# Fitting a minibinder around a tyrosine on an SRPBCC family protein

A tyrosine stood out from one helix of the target, an SRPBCC family protein from Actinomycetes. In the starting model, two helices of a 78-residue minibinder closed around its ring.

Target sequence: MPSNPQPVLEESIDIAAAPDTVWTLVSDVRRMPEWSPQVESTRLRGGAEQVANGVEFTNLNSNGTFQWTTHGTVVRLDSGREIAFRIKENWAIWSLRLEPTPGGTKLTQRRESPDGSPDGTVQVIDGYMGGQDVFTESMRDGMRQTLRAIKAAAE

Starting binder sequence: SMSKEEQEAFEKFLKKLDKLRDELKKIYPKDAKKLFQKILLKLVSRGNPNGGGFTEEFMKQMIKQIKEMIKELKELRK

Modelled complex:
Amino acid sequence: MPSNPQPVLEESIDIAAAPDTVWTLVSDVRRMPEWSPQVESTRLRGGAEQVANGVEFTNLNSNGTFQWTTHGTVVRLDSGREIAFRIKENWAIWSLRLEPTPGGTKLTQRRESPDGSPDGTVQVIDGYMGGQDVFTESMRDGMRQTLRAIKAAAE
Amino acid sequence: SMSKEEQEAFEKFLKKLDKLRDELKKIYPKDAKKLFQKILLKLVSRGNPNGGGFTEEFMKQMIKQIKEMIKELKELRK
């Protein structure tokens, strides 16, 4: 049983663009700055030239004034269907899954924490952020914002 | 799990959060808790892949931003 569990979160959006267009945008983590709020740049690590399962990457994040780094690893890559990566700093696995639709593409963003969360996470949520339910809804709102940004970039 | 150094930095971070919440309470005695919660929720990454970790980099950035937001709130109350 994992320490400091977090709920599985899932949000979806319909995008008026072909699945290949959406896939090309979301499957290359180096394009994250085009649609992921706060990501300023992303670079592949370990000499990798292509995104592939097991490839590591570094995000440089910014809120306009301050910058910080986070680190990811691609953990699932099913070409044309799904990319998933794990973020070292919060142990979350993020995935983006595509389904063709008559109007284009249904894109589903999912956040999982199968190994729980780092020490201190629950303490900050409970002590300063209004508790787990409030934090979770704030996270869902951010996921919806990310999906809207992907939609805007793909259309 | 956190190293000893990381644990010390995290505890210092929490103490600074407590002090800043107390400072906000001097401005908004009835609403400080809810307002502080709203501030922190806005500062954590919401639904993007880089969010949620309390690295030393991120904790320092949070403290500075909270100070700036409290300063702005003081100016609005004049």

That tyrosine, Tyr128, lay among the binder's Leu14, Leu17, Asp18 and Arg21 from helix 1 and Phe36 and Leu40 from helix 2. A long binder loop reached toward the target's strands, and helix 3 rested on target Phe66 and Trp68.

All structures and binding effects here came from computation, not experiment. A script chose the mutations, and each mutant was built on and compared with the best design so far, called the reference.

## L17D/G47T

The model predicted greatly impaired binding for L17D/G47T. In helix 1, Leu17 had packed against target Tyr128, whereas aspartate made no steady contact. In the loop, Thr47 gained a hydrogen bond to target Gln38, and the whole binder shifted. Burying a charge beside the tyrosine was a plausible cost, though either mutation could have contributed.

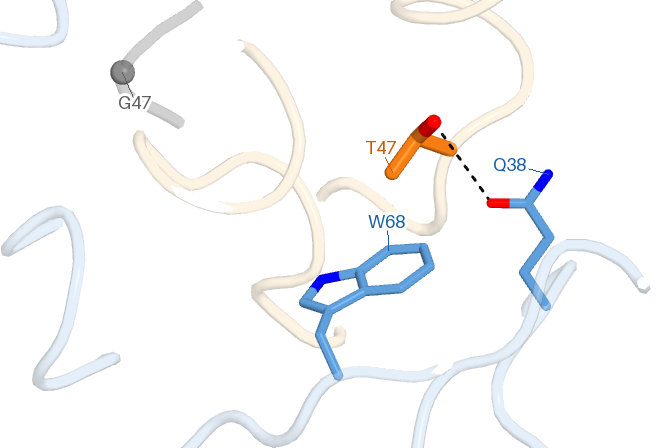
G47T near target Gln38 and Trp68, with the old binder laid onto the new pose, the old residue gray, the new orange and the target's residues blue. Here and below, any dashes link polar atoms that lie close in one sampled model; the text goes by what most predictions agree on, which may be fewer bonds.

## D18P/P49L

The D18P/P49L mutant was expected to bind far less tightly than the reference. Proline at binder position 18 removed a hydrogen bond to target Tyr128 and probably distorted helix 1. The loop's Pro49 had nestled among target Met32, Phe85, Ile87 and Trp94, but leucine only grazed Trp94, suggesting that this hydrophobic patch also demanded the right shape.

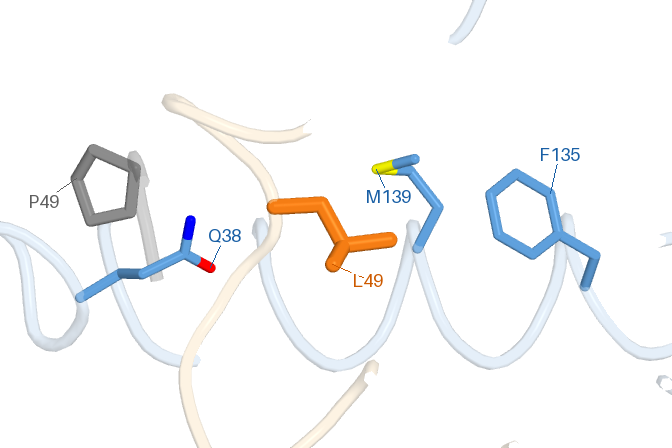
P49L with target Gln38, Phe135 and Met139, the old binder laid onto the new pose.

## Q37A/G52L

Our model estimated that Q37A/G52L boosted binding, and this mutant became the reference. The loop's Gly52 had hardly reached the target, while leucine packed against target Thr121, Ile125, Met129 and Phe135. In helix 2, Ala37 kept glutamine's contact with target Met129 but lost Gly130. Covering more hydrophobic surface was the likely benefit, although the two mutations were not separated.

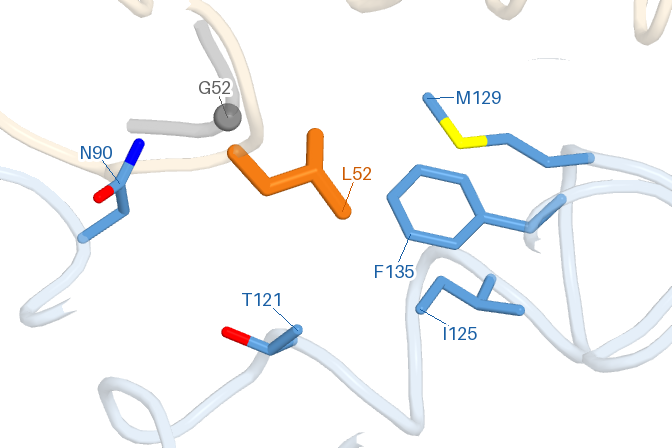
G52L among target Asn90, Thr121, Ile125, Met129 and Phe135.

## L41Y/Q65F

Model output for L41Y/Q65F showed essentially unaltered binding, so the reference stayed. Tyr41 in helix 2 kept leucine's contacts, added target Val134 and hydrogen-bonded to the backbone of target Met129 and Phe135. In helix 3, Phe65 still met target Phe66 but lost glutamine's hydrogen bond to target Asn63. Gains and losses may have cancelled.

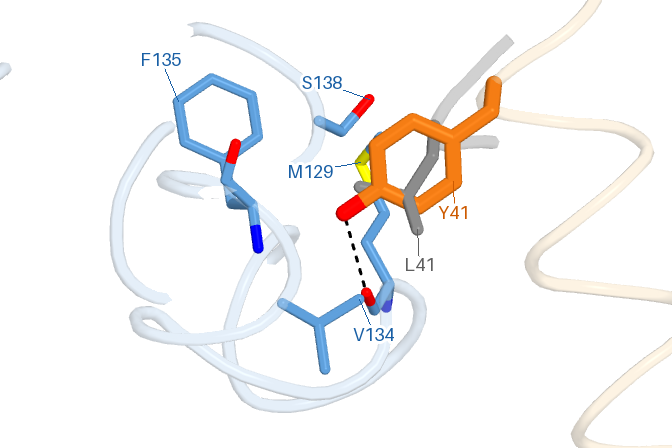
L41Y beside target Met129, Val134, Phe135 and Ser138.

## G53N/E68I

The G53N/E68I mutant was predicted to bind more tightly than the reference, and both mutations were carried forward. Asn53 in the loop packed against target Glu89, which glycine had only brushed, while Ile68 in helix 3 lost glutamate's contact with target Phe66 in this model. Nearby, binder Asn48 gained packing with target Trp35 and a hydrogen bond to Gln109, so the loop may have settled better as a whole.

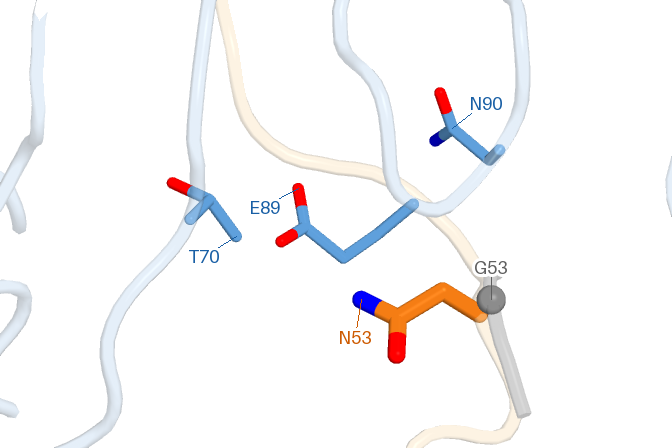
G53N near target Thr70, Glu89 and Asn90.

## M2L/N53G

Our model estimated that M2L/N53G diminished binding. Near the binder's N-terminus, Met2 had made packing and a backbone hydrogen bond with target Asp119, and leucine kept neither. Restoring Gly53 loosened the loop's contact with target Glu89, and binder Asn48 left target Trp35. Either mutation could have been responsible.

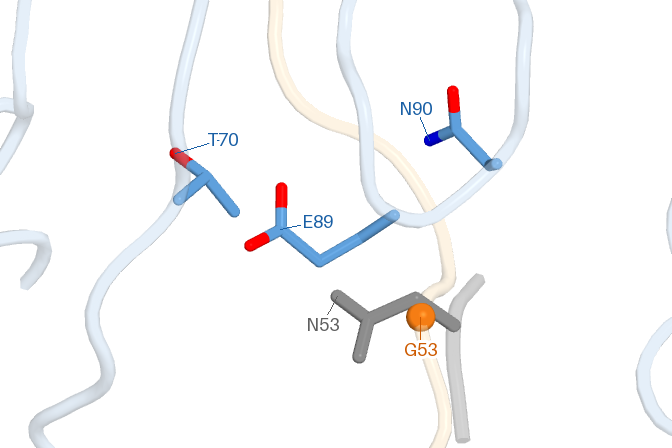
N53G near target Thr70, Glu89 and Asn90.

## K64G

Model output for K64G indicated improved binding, making it the new reference. Both lysine and glycine at this helix 3 position only skimmed target Phe66, and binder Leu52 lost its contact with target Thr121. The contacts did not explain the gain, and glycine usually destabilizes a helix.

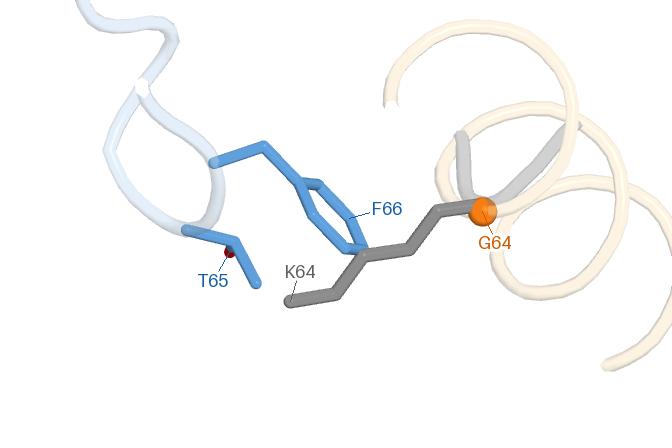
K64G near target Thr65 and Phe66.

## A37M

Taken alone, A37M was expected to bind about as tightly as the reference, and it was not kept. Methionine preserved alanine's contact with target Met129 and also reached Gly130, as the original glutamine had. This helix 2 position apparently had room for a longer side chain but little use for one.

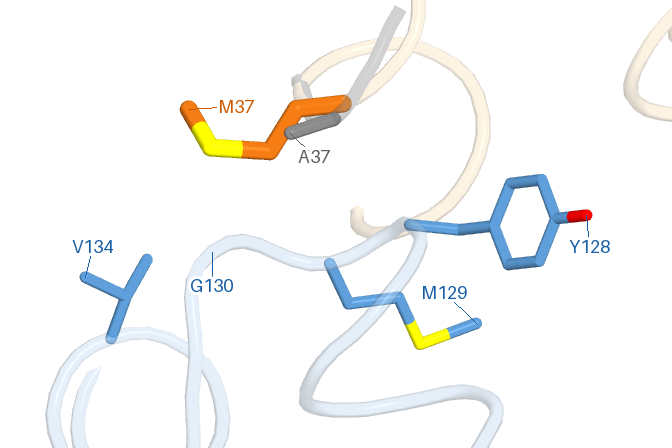
A37M beside target Tyr128, Met129, Gly130 and Val134.

## N48S/N53G

Our model estimated that N48S/N53G weakened binding. The loop's Asn48 had packed against target Trp35, Trp94 and Thr146, hydrogen-bonded to Gln109, and used its backbone to bond with Ser36 and Thr146. The shorter serine held none of these contacts, and Gly53 again drew away from target Glu89. Both residues may have been too small to seat the loop.

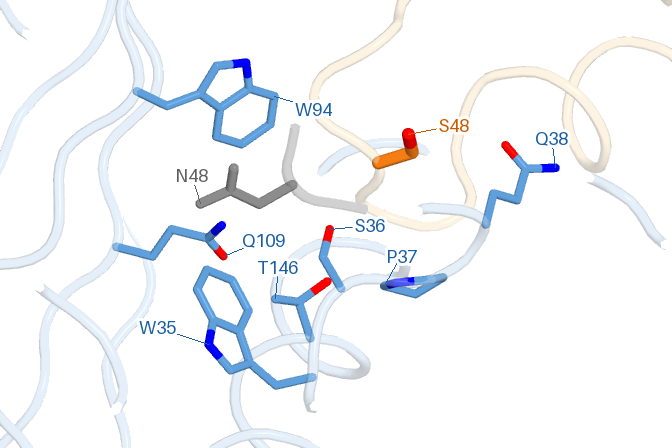
N48S among target Trp35, Ser36, Trp94, Gln109 and Thr146.

## S45Y/F58V

The model predicted impaired binding for S45Y/F58V. At the start of the loop, Ser45 had hydrogen-bonded to target Ser138 and packed against it and Met139. Tyrosine, perhaps too bulky for that niche, merely grazed target Gly142. In helix 3, Val58 still touched target Trp68, though valine offers less surface than phenylalanine.

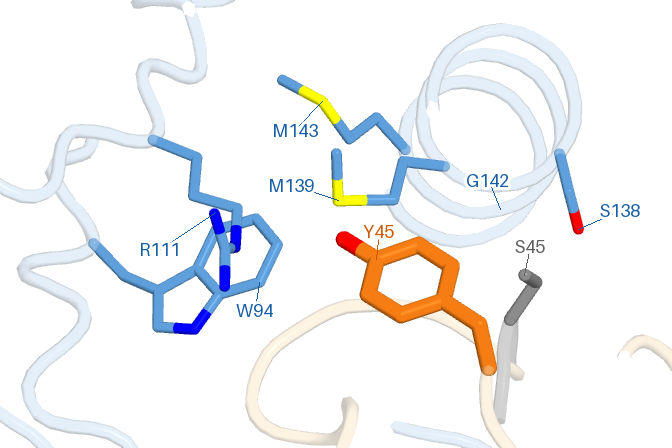
S45Y near target Trp94, Arg111, Ser138, Met139, Gly142 and Met143.

## S1D/L17P

The S1D/L17P mutant was predicted to bind far less tightly than the reference, and the model could not place it reliably on the target. The binder's terminal Ser1 had scarcely met target Asp119, whereas Leu17 had sat against target Tyr128. Proline lacks the backbone NH that a helix relies on, so disruption of helix 1 seemed the likelier cause.

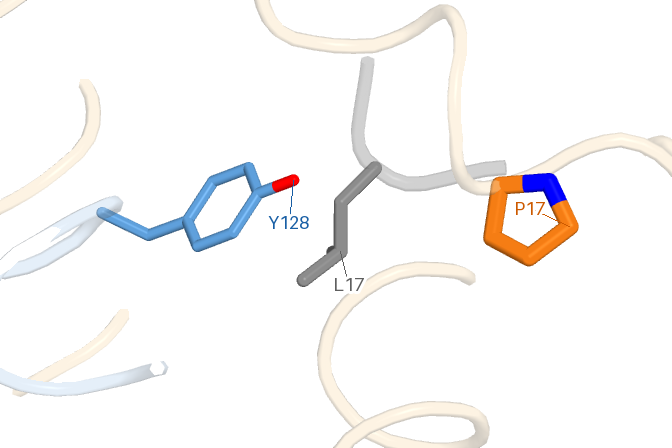
L17P beside target Tyr128, with the mutant laid onto the earlier design's pose.

## N53M

Our model estimated that N53M did not appreciably change binding, so asparagine stayed. Methionine kept the loop's contact with target Glu89 and added Thr70 and Asn90, while hydrogen bonds to target Tyr128 and Gln38 were lost elsewhere. Having a side chain here may have mattered more than its polarity.

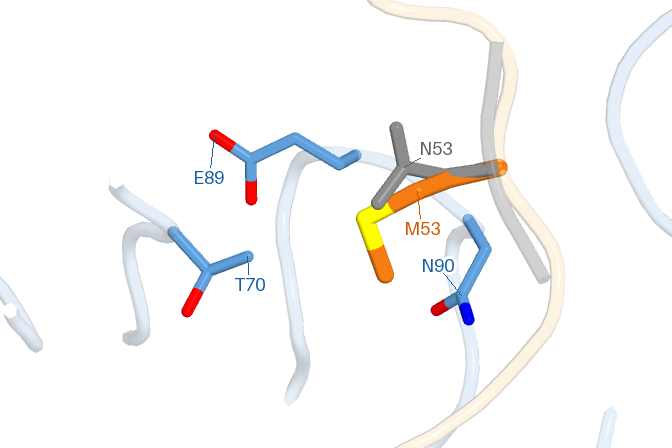
N53M near target Thr70, Glu89 and Asn90.

## F36P

Model output for F36P showed severely impaired binding. Phe36 in helix 2 had packed against target Tyr128, which proline hardly reached, and binder Leu14 lost its backbone hydrogen bond to the same tyrosine. This single mutation probably did two kinds of harm, removing an aromatic partner and straining the helix.

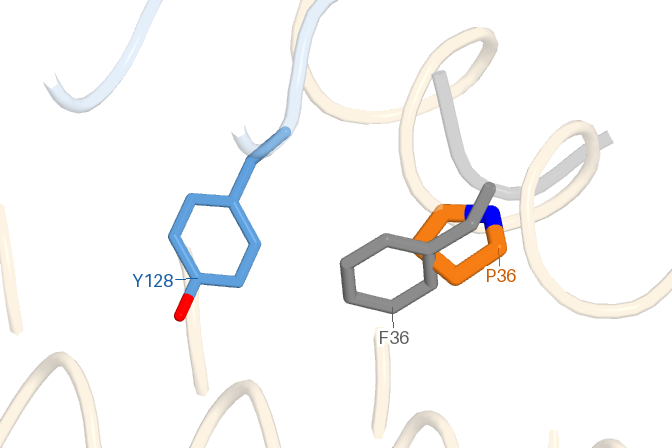
F36P beside target Tyr128.

## L17I

Taken alone, L17I was expected to bind about as tightly as the reference, and leucine was retained. Isoleucine still packed against target Tyr128, although binder Leu14 lost its backbone hydrogen bond there. Unlike aspartate or proline, it presumably preserved both a hydrophobic surface and the shape of helix 1.

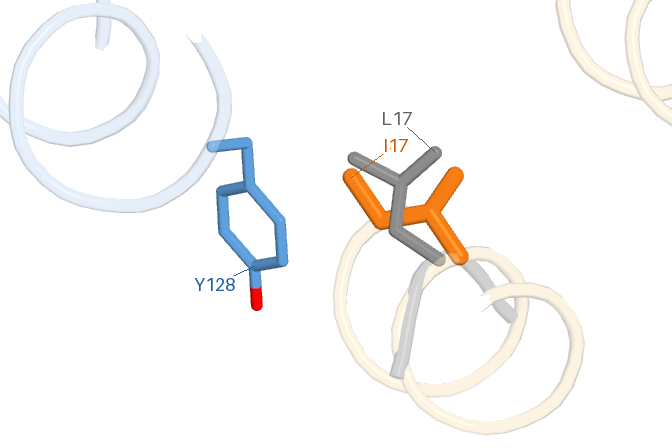
L17I beside target Tyr128.

## A37T/L52Y

Our model estimated that A37T/L52Y sharply diminished binding. Thr37 in helix 2 touched target Met129 as alanine had. In the loop, Tyr52 traded leucine's packing with target Val124 and Met129 for Thr121, Phe135 and Met139, plus a hydrogen bond to Arg111. Binder Asn48 meanwhile lost target Trp35 and Ser36, suggesting that the larger ring pushed the loop out of place.

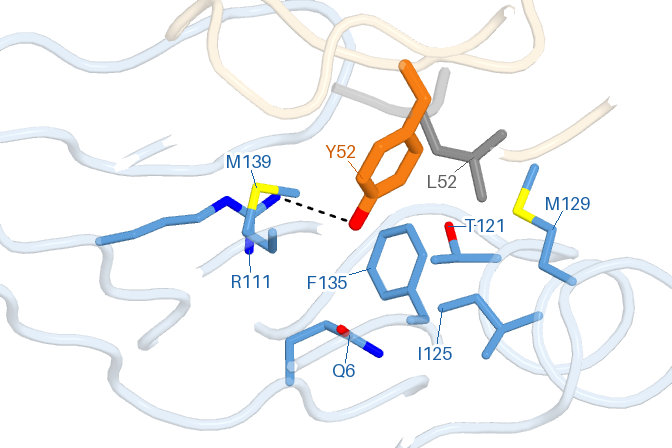
L52Y among target Arg111, Thr121, Ile125, Met129, Phe135 and Met139.

## N48I/E57Q

The model predicted roughly unaltered binding for N48I/E57Q, and the reference stood. The loop's Ile48 kept asparagine's packing partners and added hydrophobic contacts with target Phe85 and Leu96. In helix 3, Gln57 reproduced glutamate's packing with target Trp68 and hydrogen bonds to Thr69, so the charge seemed dispensable. Binder Phe36 and Leu40 lost contact with target Tyr128, perhaps offsetting any gain.

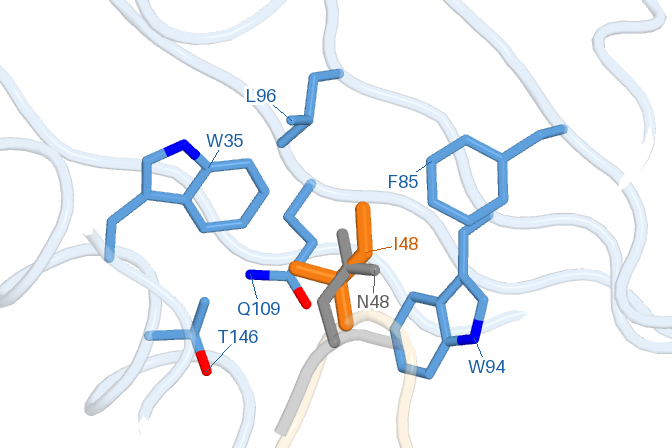
N48I among target Trp35, Phe85, Trp94, Leu96, Gln109 and Thr146.

## F10T/L52T

The F10T/L52T mutant was expected to bind far less tightly than the reference. Phe10 in helix 1 had covered target Gly120, Gln123 and Val124, and the loop's Leu52 had met target Val124 and Met129. Both threonines made only glancing contacts, probably being too short and polar for this largely hydrophobic surface.

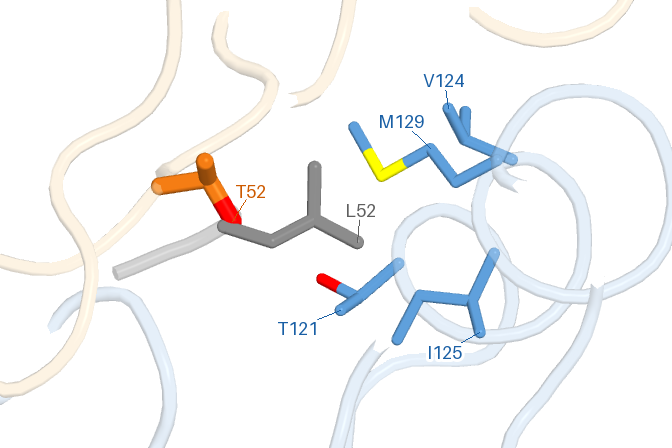
L52T near target Thr121, Val124, Ile125 and Met129.

## L41F

Our model estimated that L41F reduced binding. Phenylalanine in helix 2 kept leucine's contacts with target Met129, Phe135 and Ser138 and added Val134, but binder Ser45 lost its hold on target Ser138. The ring may have nudged the loop without the compensating hydrogen bonds that tyrosine had made in L41Y/Q65F.

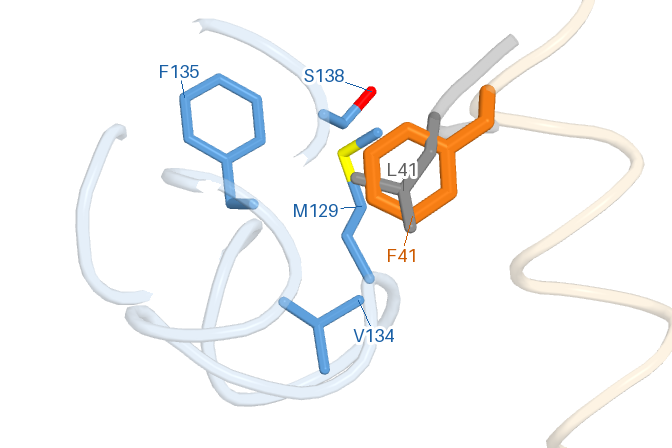
L41F beside target Met129, Val134, Phe135 and Ser138.

## Q37A/G52L/G53N/K64G/E68I and what the target wanted

The best design carried Q37A/G52L/G53N/K64G/E68I. It was predicted to bind far better than the starting binder, with a confidently modelled interface in which binder Ile68 did reach target Phe66.

Final binder sequence: SMSKEEQEAFEKFLKKLDKLRDELKKIYPKDAKKLFAKILLKLVSRGNPNGLNFTEEFMKQMIGQIKIMIKELKELRK

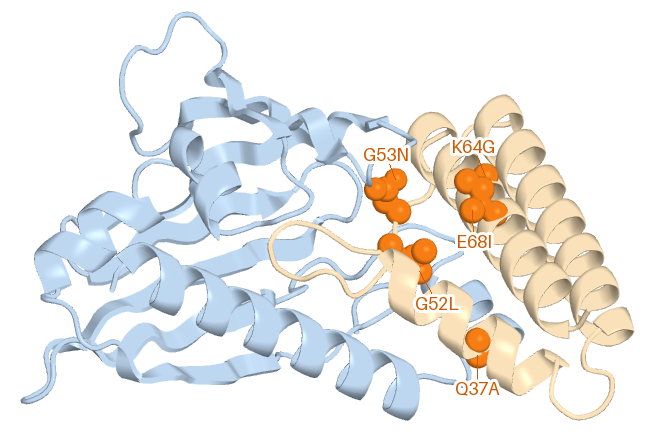
The final complex, with the target pale blue, the binder pale orange and the side chains that differ from the start as orange spheres.

The predictions favored a hydrophobic cradle for target Tyr128 and Met129, built from binder Leu14, leucine or isoleucine at 17, Phe36, Leu40 and Leu41. Binder Asp18 and Arg21 supplied hydrogen bonds at its rim, Phe10 covered target Val124, and position 37 accepted alanine or methionine.

In the binder's loop, they favored a small hydrogen-bonding serine at 45, asparagine or isoleucine at 48, proline at 49, a medium-sized hydrophobic leucine at 52, and asparagine or methionine over glycine at 53. Most of these preferences were inferred from paired mutations. On helix 3, glutamate or glutamine at 57 bonded to target Thr69, Phe58 lay against target Trp68, and glycine at 64 helped for no evident reason.

The predictions argued against prolines in the helices around target Tyr128, a charge at binder position 17, and shrinking the side chains at 10, 48 or 52. They also cautioned against extra bulk, since designs with phenylalanine at 41 or tyrosine at 45 or 52 fared worse, even where the ring found new contacts.